# A nanobody on the helical face of a Nitrospirota phosphatase

The surface this nanobody covers, on a protein-tyrosine-phosphatase from Nitrospirota, is made of several helices, a short strand and a neighboring loop, with exposed hydrophobic side chains lying among charged ones. None of these binders has been made or assayed, so every structure and every effect on binding is a computed prediction.

Target sequence: MSNSKTSCLSMQDLSIEKKTKILTVCTGNICRSPMAEGILRMIFQAHPSIVVSSAGTHALEGNPATEFSVLASMEKGIDITGHRARPLDGALIRSSSIILCMEPAHVEWLISLESSVYERVYNLADFSETTGSKRKIADPYGCSLREYRLCFAEINKCIHNFIVVGREKNLL

Starting nanobody: QVQLQESGGGLVQAGGSLRLSCAASGSLFSKAFMGWYRQAPGKQREFVAISFEDINIAAGSVKGRFTISRDNAKNTVYLQMNSLEPEDTAVYYCNVRQGYVKYWGQGTQVTVSA

The predicted pose of the binder on its target:
């Protein structure tokens, strides 16, 4: 019997690099989480060890980000036109180092599927400068471009606060 | 600032029950993860149970025997421990987390005699 598998364990085949995988999550993966993904990709564009993706608890696979999400992002130099929605599943949850949710309902959905990851799951609104009064980043779906811009700005602020504290705690 | 006060520990015979309480001071209790961990002598601290919003989950090792619950009006989380075994002997810690901020109680000793 030939042992053909041993030749596949070269240093190149040991492709598991120590990467920090950040996953952003919302319901449909067409408004909030694609904008959050775009912001994170821009921030970490020079950091190949950090991989960013997004998913939805109830996403219709393949849907593009909404037009207003694209416009709000593009106004800040962030291109999410290539985004395609995907559903969240257990494997994606387990492989993620950090999971950023837009509201408590997303957090509940995640820990109901994979309770072991609760220490890695964060409600992004907890990082708002108005902490204590905000429970979620409101879903702009069906609203005006103005509401998408406000949503983008809130996500951006929370992400920056998250990163500052994350670096202080050696998570990023 | 959140402060945590555990109570309800003590000595109990195997097969008995105890109810641990953890009262939290401060605001936004209903938005936080609240839970219980335990640490036996010479062992790493381990997860026991977590409560978040309407979700209550116990670790597999204590599932069916331990139940976590919370009373948001009293800012209190409870751990009901039934059918206690000597292996449950540990210091039990209350934990509250919101965002990156974690608060730990000082711990309460639970000792289960054979």
């Amino acid at each position: 019997m030939s042992n053909s598998k041993t030749s596949c364990l070269s240093m190149q085949d040991l492709s598991i690099e120590k990467k920090t995988k950040i996953l952003t999550v919302c319901t449909g993966n067409i408004c909030r989480s694609p904008m959050a993904e775009g912001i994170l990709r821009m921030i970490f564009q020079a950091h190949p060890s950090i991989v960013v993706s997004s998913a939805g608890t109830h996403a219709l696979e393949g849907n593009p980000a909404t037009e207003f999400s694209v416009l709000a992002s593009m106004e800040k130099g962030i291109d999410i036109t290539g985004h395609r929605a995907r559903p969240l599943d257990g494997a994606l949850i387990r492989s993620s180092s950090i999971i950023l949710c837009m509201e408590p309902a997303h957090v509940e959905w995640l820990i109901s599927l994979e309770s072991s990851v609760y220490e890695r799951v964060y409600n992004l609104a907890d990082f708002s400068e108005t902490t204590g009064s905000k429970r979620k980043i409101a879903d702009p779906y069906g609203c005006s471009l103005r509401e998408y811009r406000l949503c983008f700005a809130e996500i951006n602020k929370c992400i920056h606060n998250f990163i500052v504290v994350g670096r202080e705690k050696n998570l990023l | 600032q959140v402060q945590l006060q555990e109570s309800g520990g003590g000595l109990v015979q195997a097969g008995g029950s105890l109810r641990l309480s953890c009262a939290a001071s401060g605001s936004l209790f209903s938005k936080a993860f609240m839970g219980w961990y335990r640490q036996a002598p010479g062992k790493q601290r381990e997860f026991v149970a977590i409560s978040f919003e309407d979700i209550n989950i116990a670790a597999g090792s204590v599932k069916g025997r331990f139940t976590i619950s919370r009373d948001n009006a009293k800012n209190t989380v409870y751990l009901q421990m039934n059918s206690l075994e000597p292996e449950d002997t540990a210091v039990y810690y209350c934990n509250v987390r919101q965002g990156y901020v974690k608060y730990w109680g000082q711990g309460t000793q639970v000792t289960v005699s054979a």

Numbering runs sequentially along each chain and follows no antibody scheme. At the outset, the binder's CDR2 lies along the target helix carrying Pro104, Val107, Glu108 and Ile111. CDR1 and the framework approach the target's Tyr118, while CDR3 reaches across to its Tyr122, Asp126 and Phe127. Each trial mutates the best design so far, which we call the reference, and is judged against it.

## CDR2 and the tip of CDR3

In trial 1, alanine 58 to glutamate confers no appreciable change in predicted binding. Neither side chain makes a lasting contact from this CDR2 position, so the new charge presumably faces solvent. Nearby contacts shuffle, with the binder's Phe47 reaching the target's Ser115 and its Tyr37 losing a hydrogen bond to Tyr118. The starting design remains the reference.

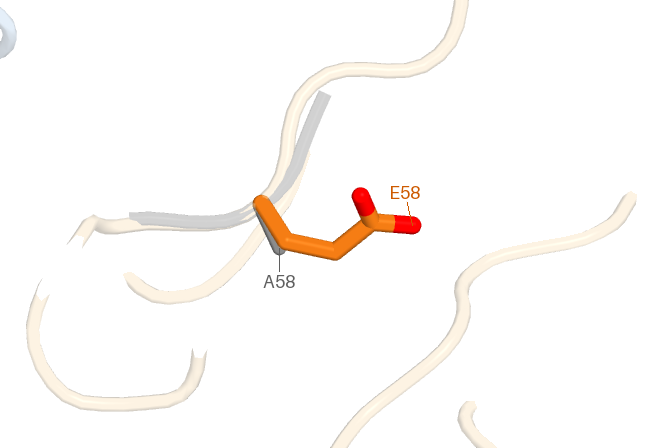
Alanine 58 to glutamate, with the old binder laid onto the new pose, the old side chain gray, the new one orange and no target residue (blue in the close-ups) near enough to draw. These views use one predicted model apiece and draw its polar contacts as dashes; the text goes by what most predictions agree on, which may be fewer bonds.

Trial 2 combines isoleucine 50 to tryptophan with tyrosine 100 to tryptophan, and the computed verdict is unfavorable. In the reference, Ile50 of CDR2 rests on the target's Tyr118. Tyr100 of CDR3 lies in a largely hydrophobic patch that includes the target's Tyr122, Phe127 and Val165, and hydrogen-bonds to the backbone of Phe162. The variant cannot be placed reliably. Either indole might be too bulky, but we cannot say which, and neither is kept.

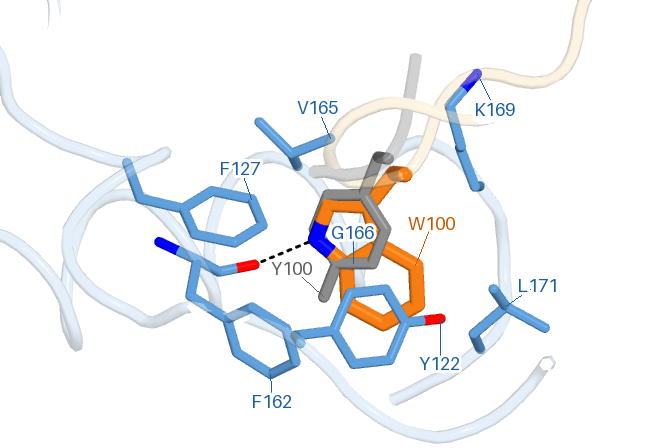
Tyrosine 100 to tryptophan, with target residues including Tyr122, Phe127, Phe162 and Val165.

Trial 3 tries phenylalanine 52 to valine, and modelled binding drops sharply. This CDR2 ring spans the target's Pro104, Val107, Glu108 and Ile111, and without it no dependable pose emerges. Valine is still hydrophobic but probably too short to cover that stretch of helix. Phenylalanine stays.

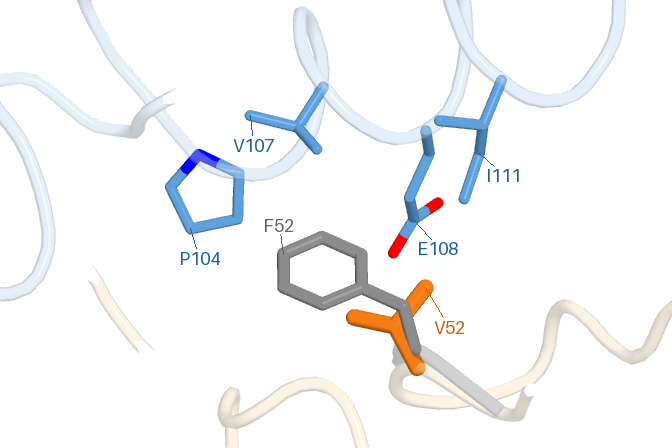
Phenylalanine 52 to valine, laid onto the earlier pose, with the target's Pro104, Val107, Glu108 and Ile111.

## Around the target's Tyr118 and Asp126

The variant in trial 4, phenylalanine 33 to glycine plus glycine 99 to lysine, is predicted to outperform the reference. In CDR1, Phe33 lay against the target's Val107 and Tyr118, whereas glycine only grazes Tyr118. The binder's Phe52 now meets that tyrosine and lets go of Pro104. In CDR3, a backbone hydrogen bond from Gly99 to the target's Asp126 gives way to lysine resting against the aspartate.

Removing one ring may make room for another, and a positive charge should suit an acidic neighbor, although no salt bridge appears. The two effects cannot be separated, and both mutations enter the reference.

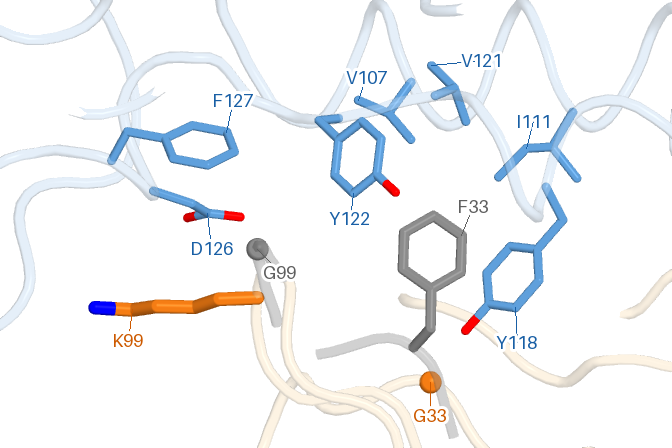
Phenylalanine 33 to glycine and glycine 99 to lysine, with target residues including Val107, Tyr118 and Asp126.

For trial 5, phenylalanine 29 to leucine with phenylalanine 52 to tyrosine, predicted affinity is much higher. Position 29, in CDR1, has no persistent target contact before or after. Tyr52 touches the same target residues as the phenylalanine did: Val107, Glu108, Ile111 and Tyr118. Elsewhere, the binder's Asp54 backbone gains a hydrogen bond to Glu108 and its Arg97 gains one to the Tyr118 side chain, while Tyr37 loses one to Glu119.

The loops may be settling into a better fit, but the contacts at the mutated positions do not explain so large a gain or tell us which mutation supplies it. Both are carried forward.

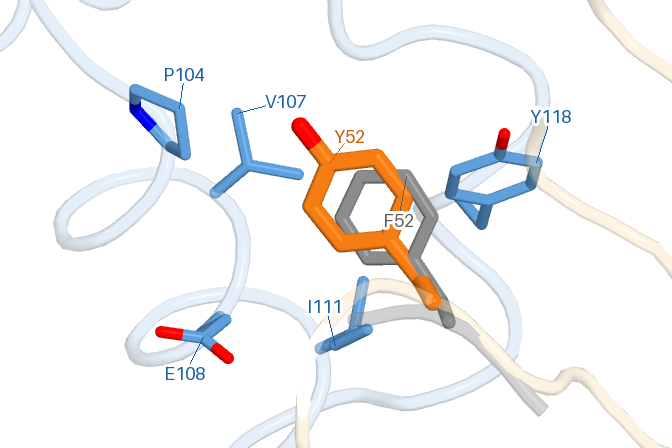
Phenylalanine 52 to tyrosine, with the target's Pro104, Val107, Glu108, Ile111 and Tyr118.

## Along the helix from Pro104 to Ser115

In trial 6, the isoleucine 57 to asparagine variant looks like a better binder in the prediction. Ile57 of CDR2 simply leans on the target's Ser115. Asparagine keeps that contact and adds hydrogen bonds to the backbone of Ile111 and Ser112. The binder's Ala58 also gains a backbone hydrogen bond to Ser115, and Tyr52 extends to Pro104. An amide can pair with exposed main-chain groups as a hydrocarbon cannot, which probably accounts for the improvement. This becomes the reference.

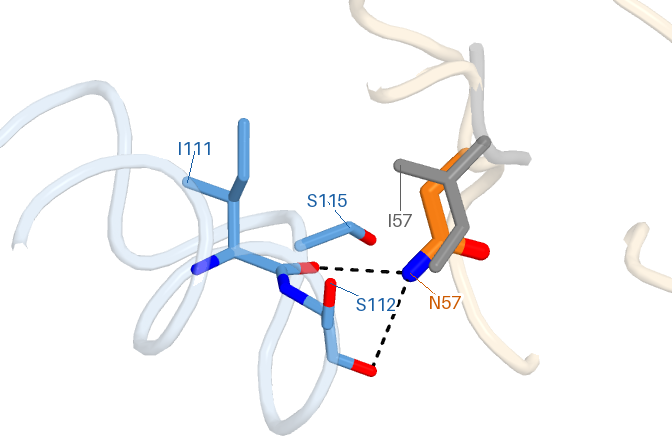
Isoleucine 57 to asparagine, with the target's Ile111, Ser112 and Ser115.

In trial 7, tyrosine 52 to histidine confers weaker predicted binding than the reference. Histidine touches and hydrogen-bonds to the target's Tyr118, but gives up Pro104, Val107, Glu108 and Ile111. The binder's Glu53 also loses its salt bridge to the target's Arg135. New hydrogen bonds from the binder's Asn57 and Lys102 evidently do not compensate. As with valine earlier, the inference is that this position needs a ring large enough to cover the helix, and tyrosine is retained.

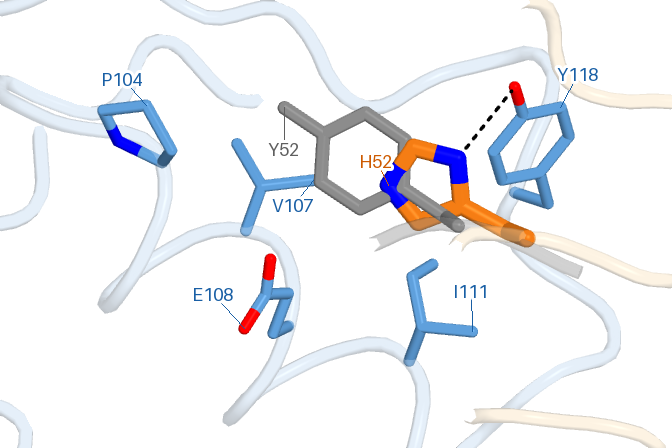
Tyrosine 52 to histidine, with the target's Pro104, Val107, Glu108, Ile111 and Tyr118.

## The Phe127 patch and the Arg135 loop

Trial 8 pairs asparagine 57 to valine with tyrosine 100 to serine, and the predicted verdict is strongly unfavorable. Valine sits against the target's Ile111 and Ser115 but cannot make the amide's hydrogen bonds. Tyr100, which in this reference covers the target's Tyr122, Asp126, Phe127 and Val165, shrinks to a serine touching only Phe127. Either loss could be costly, and the variant is dropped despite a new salt bridge from the binder's Lys102 to the target's Glu119.

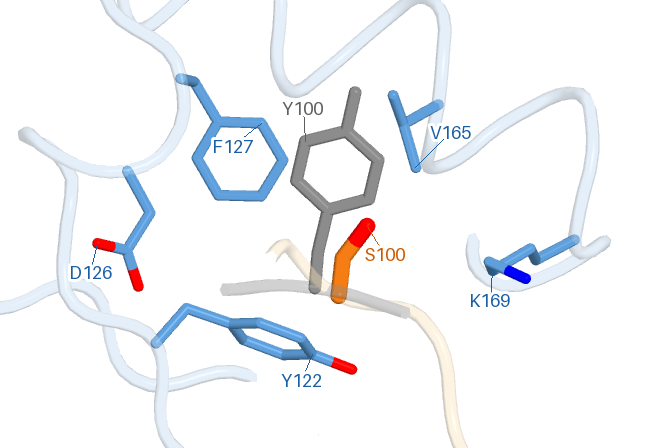
Tyrosine 100 to serine, with target residues including Tyr122, Asp126, Phe127 and Val165.

Trial 9 tries glutamate 53 to histidine, and binding falls in the model. Histidine preserves this CDR2 position's contacts with the target's Pro104 and Glu108, but the salt bridge to Arg135 goes, as does the hydrogen bond from the binder's Asp54 backbone to Glu108. Removing an acid so near Glu108 might seem attractive, yet pairing with the arginine appears to be worth more. Glutamate stays.

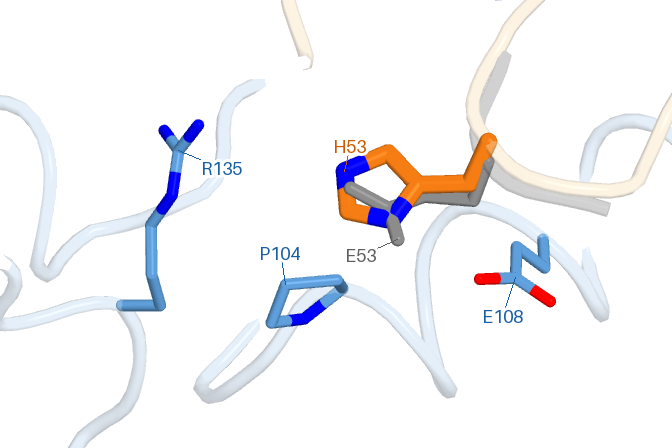
Glutamate 53 to histidine, with the target's Pro104, Glu108 and Arg135.

## Between the target's Ile111 and Tyr122

The trial 10 variant, glycine 33 to methionine with tyrosine 52 to arginine, is computed to underperform the reference by a wide margin. Methionine reaches the target's Ile111 and Tyr118, where glycine made scarcely any contact. Arginine forms a salt bridge with Glu108 and still touches Ile111, but abandons Pro104, Val107 and Tyr118. The whole binder shifts, pulling its Glu53 away from Pro104 and Glu108. Crowding at 33, loss of the ring at 52 or both could be responsible, and the new charge pair does not rescue the design. Neither mutation is kept.

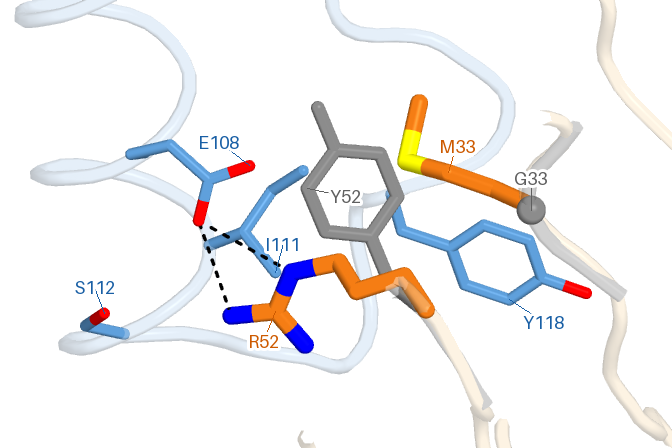
Tyrosine 52 to arginine and glycine 33 to methionine, with the old binder laid onto the new pose and the target's Glu108, Ile111, Ser112 and Tyr118.

For trial 11, isoleucine 50 to valine with tyrosine 100 to lysine, expected affinity is much lower. No trustworthy pose is available, so we can only reason from the reference. Valine shortens the side chain that supports the target's Tyr118, and lysine puts a flexible, charged chain where a flat ring covered Tyr122, Phe127 and Val165. The second is chemically the more drastic change, but this pair cannot apportion the loss. The reference stands.

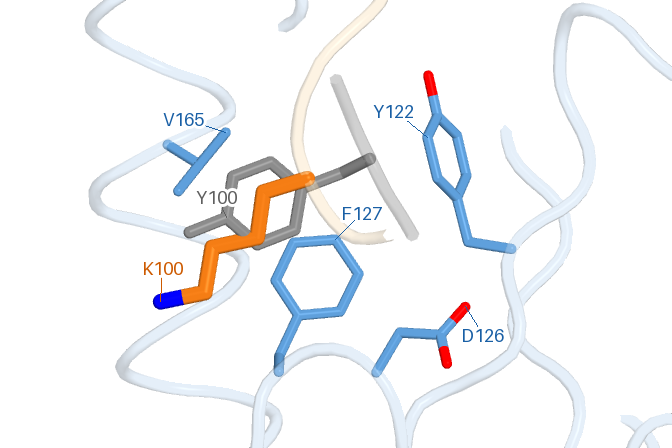
Tyrosine 100 to lysine, with the target's Tyr122, Asp126, Phe127 and Val165.

In trial 12, glutamate 53 to leucine with arginine 97 to asparagine looks like a far worse binder in the model. Again the complex cannot be placed with confidence. In the reference, Arg97 of CDR3 lies along the target's Tyr118 and Tyr122, hydrogen-bonding to the Tyr118 side chain and to the backbone of Tyr118 and Val121. Asparagine is probably too short to do all that, and leucine cannot replace the salt bridge from Glu53 to the target's Arg135. Both mutations are set aside.

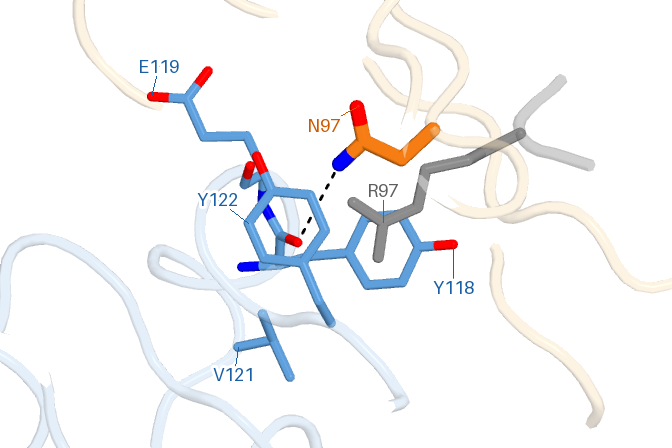
Arginine 97 to asparagine, with the target's Tyr118, Glu119, Val121 and Tyr122.

## CDR3 and the outer edge of CDR2

In trial 13, tyrosine 100 to asparagine confers greatly diminished predicted binding. Like serine, asparagine holds on to the target's Phe127 but loses Tyr122, Asp126 and Val165. The effect spreads, with the binder's Lys99 leaving Asp126 and its Asn57 losing Ser112 and Ser115. Because this mutation comes alone, it is our clearest evidence that Tyr100 matters, probably by covering the patch and steadying the whole pose. Tyrosine stays.

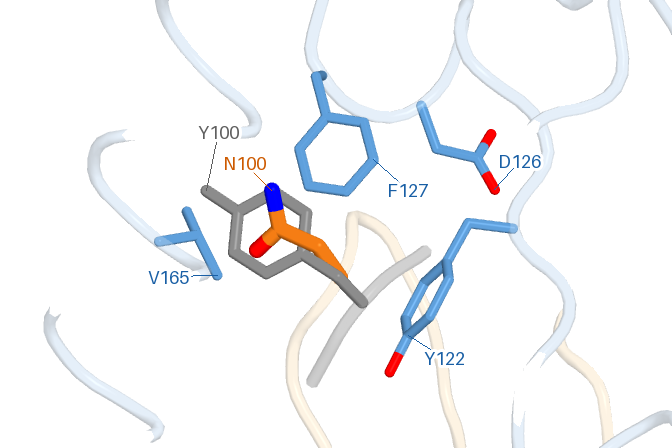
Tyrosine 100 to asparagine, with the target's Tyr122, Asp126, Phe127 and Val165.

Trial 14 makes alanine 58 to arginine and arginine 97 to serine, and the modelled verdict is heavily unfavorable. Arg58 finds no stable partner, and the backbone hydrogen bond from Ala58 to the target's Ser115 disappears. Ser97 still touches the target's Tyr118 but loses Tyr122 and the arginine's hydrogen bonds. It is tempting to blame position 97, since 58 tolerated glutamate, but that was a different side chain in an earlier reference, before the Ser115 bond had formed. The pair is not kept.

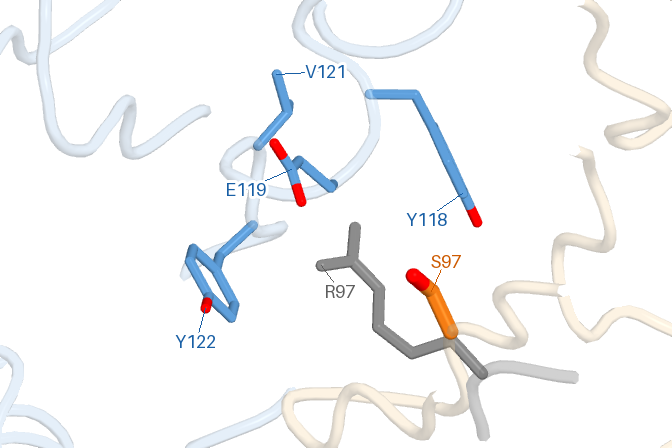
Arginine 97 to serine, with the target's Tyr118, Glu119, Val121 and Tyr122.

Trial 15 tries isoleucine 55 to valine, and predicted binding holds roughly steady. Both side chains rest on the target's Glu108 and Ile111 from CDR2, so the extra carbon of isoleucine seems to contribute little. The reference is unchanged.

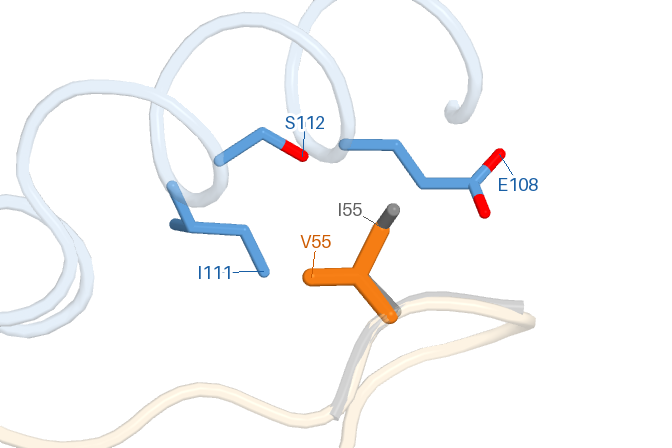
Isoleucine 55 to valine, with the target's Glu108, Ile111 and Ser112.

## The resulting complex

The best design overall comes from trial 6 and carries Leu29, Gly33, Tyr52, Asn57 and Lys99 in place of the starting residues. It is predicted to bind far better than the starting nanobody, with a confidently modelled interface.

Its sequence: QVQLQESGGGLVQAGGSLRLSCAASGSLLSKAGMGWYRQAPGKQREFVAISYEDINNAAGSVKGRFTISRDNAKNTVYLQMNSLEPEDTAVYYCNVRQKYVKYWGQGTQVTVSA

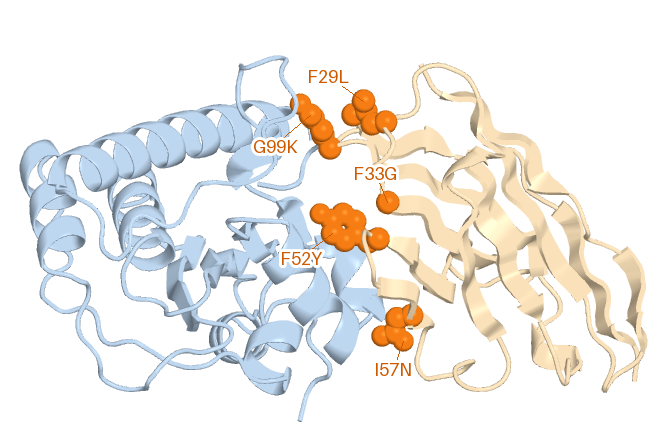
The whole final complex, with the target pale blue, the binder pale orange and the side chains that differ from the start as orange spheres.

## What this surface wants

The predictions favor aromatic coverage at two sites. Binder position 52 wants a large ring across the target's Pro104, Val107, Glu108, Ile111 and Tyr118, and the best design uses tyrosine. Position 100 wants tyrosine over the target's Tyr122, Phe127 and Val165. Every replacement tried there fares worse, though only asparagine is tested alone.

Around these rings, the models favor polar groups with definite partners: asparagine at 57 for the backbone of the target's Ile111 and Ser112, and glutamate at 53 for its Arg135. Arginine at 97 and isoleucine at 50, both against the target's Tyr118, look worth keeping, although they are only ever mutated in pairs. Glycine at 33 with lysine at 99 is favored as a combination, as is leucine at 29 with tyrosine at 52. Position 55 accepts either isoleucine or valine.

The predictions argue against shrinking either aromatic anchor, removing the acid at 53, or giving up broad packing for a new hydrogen bond or salt bridge.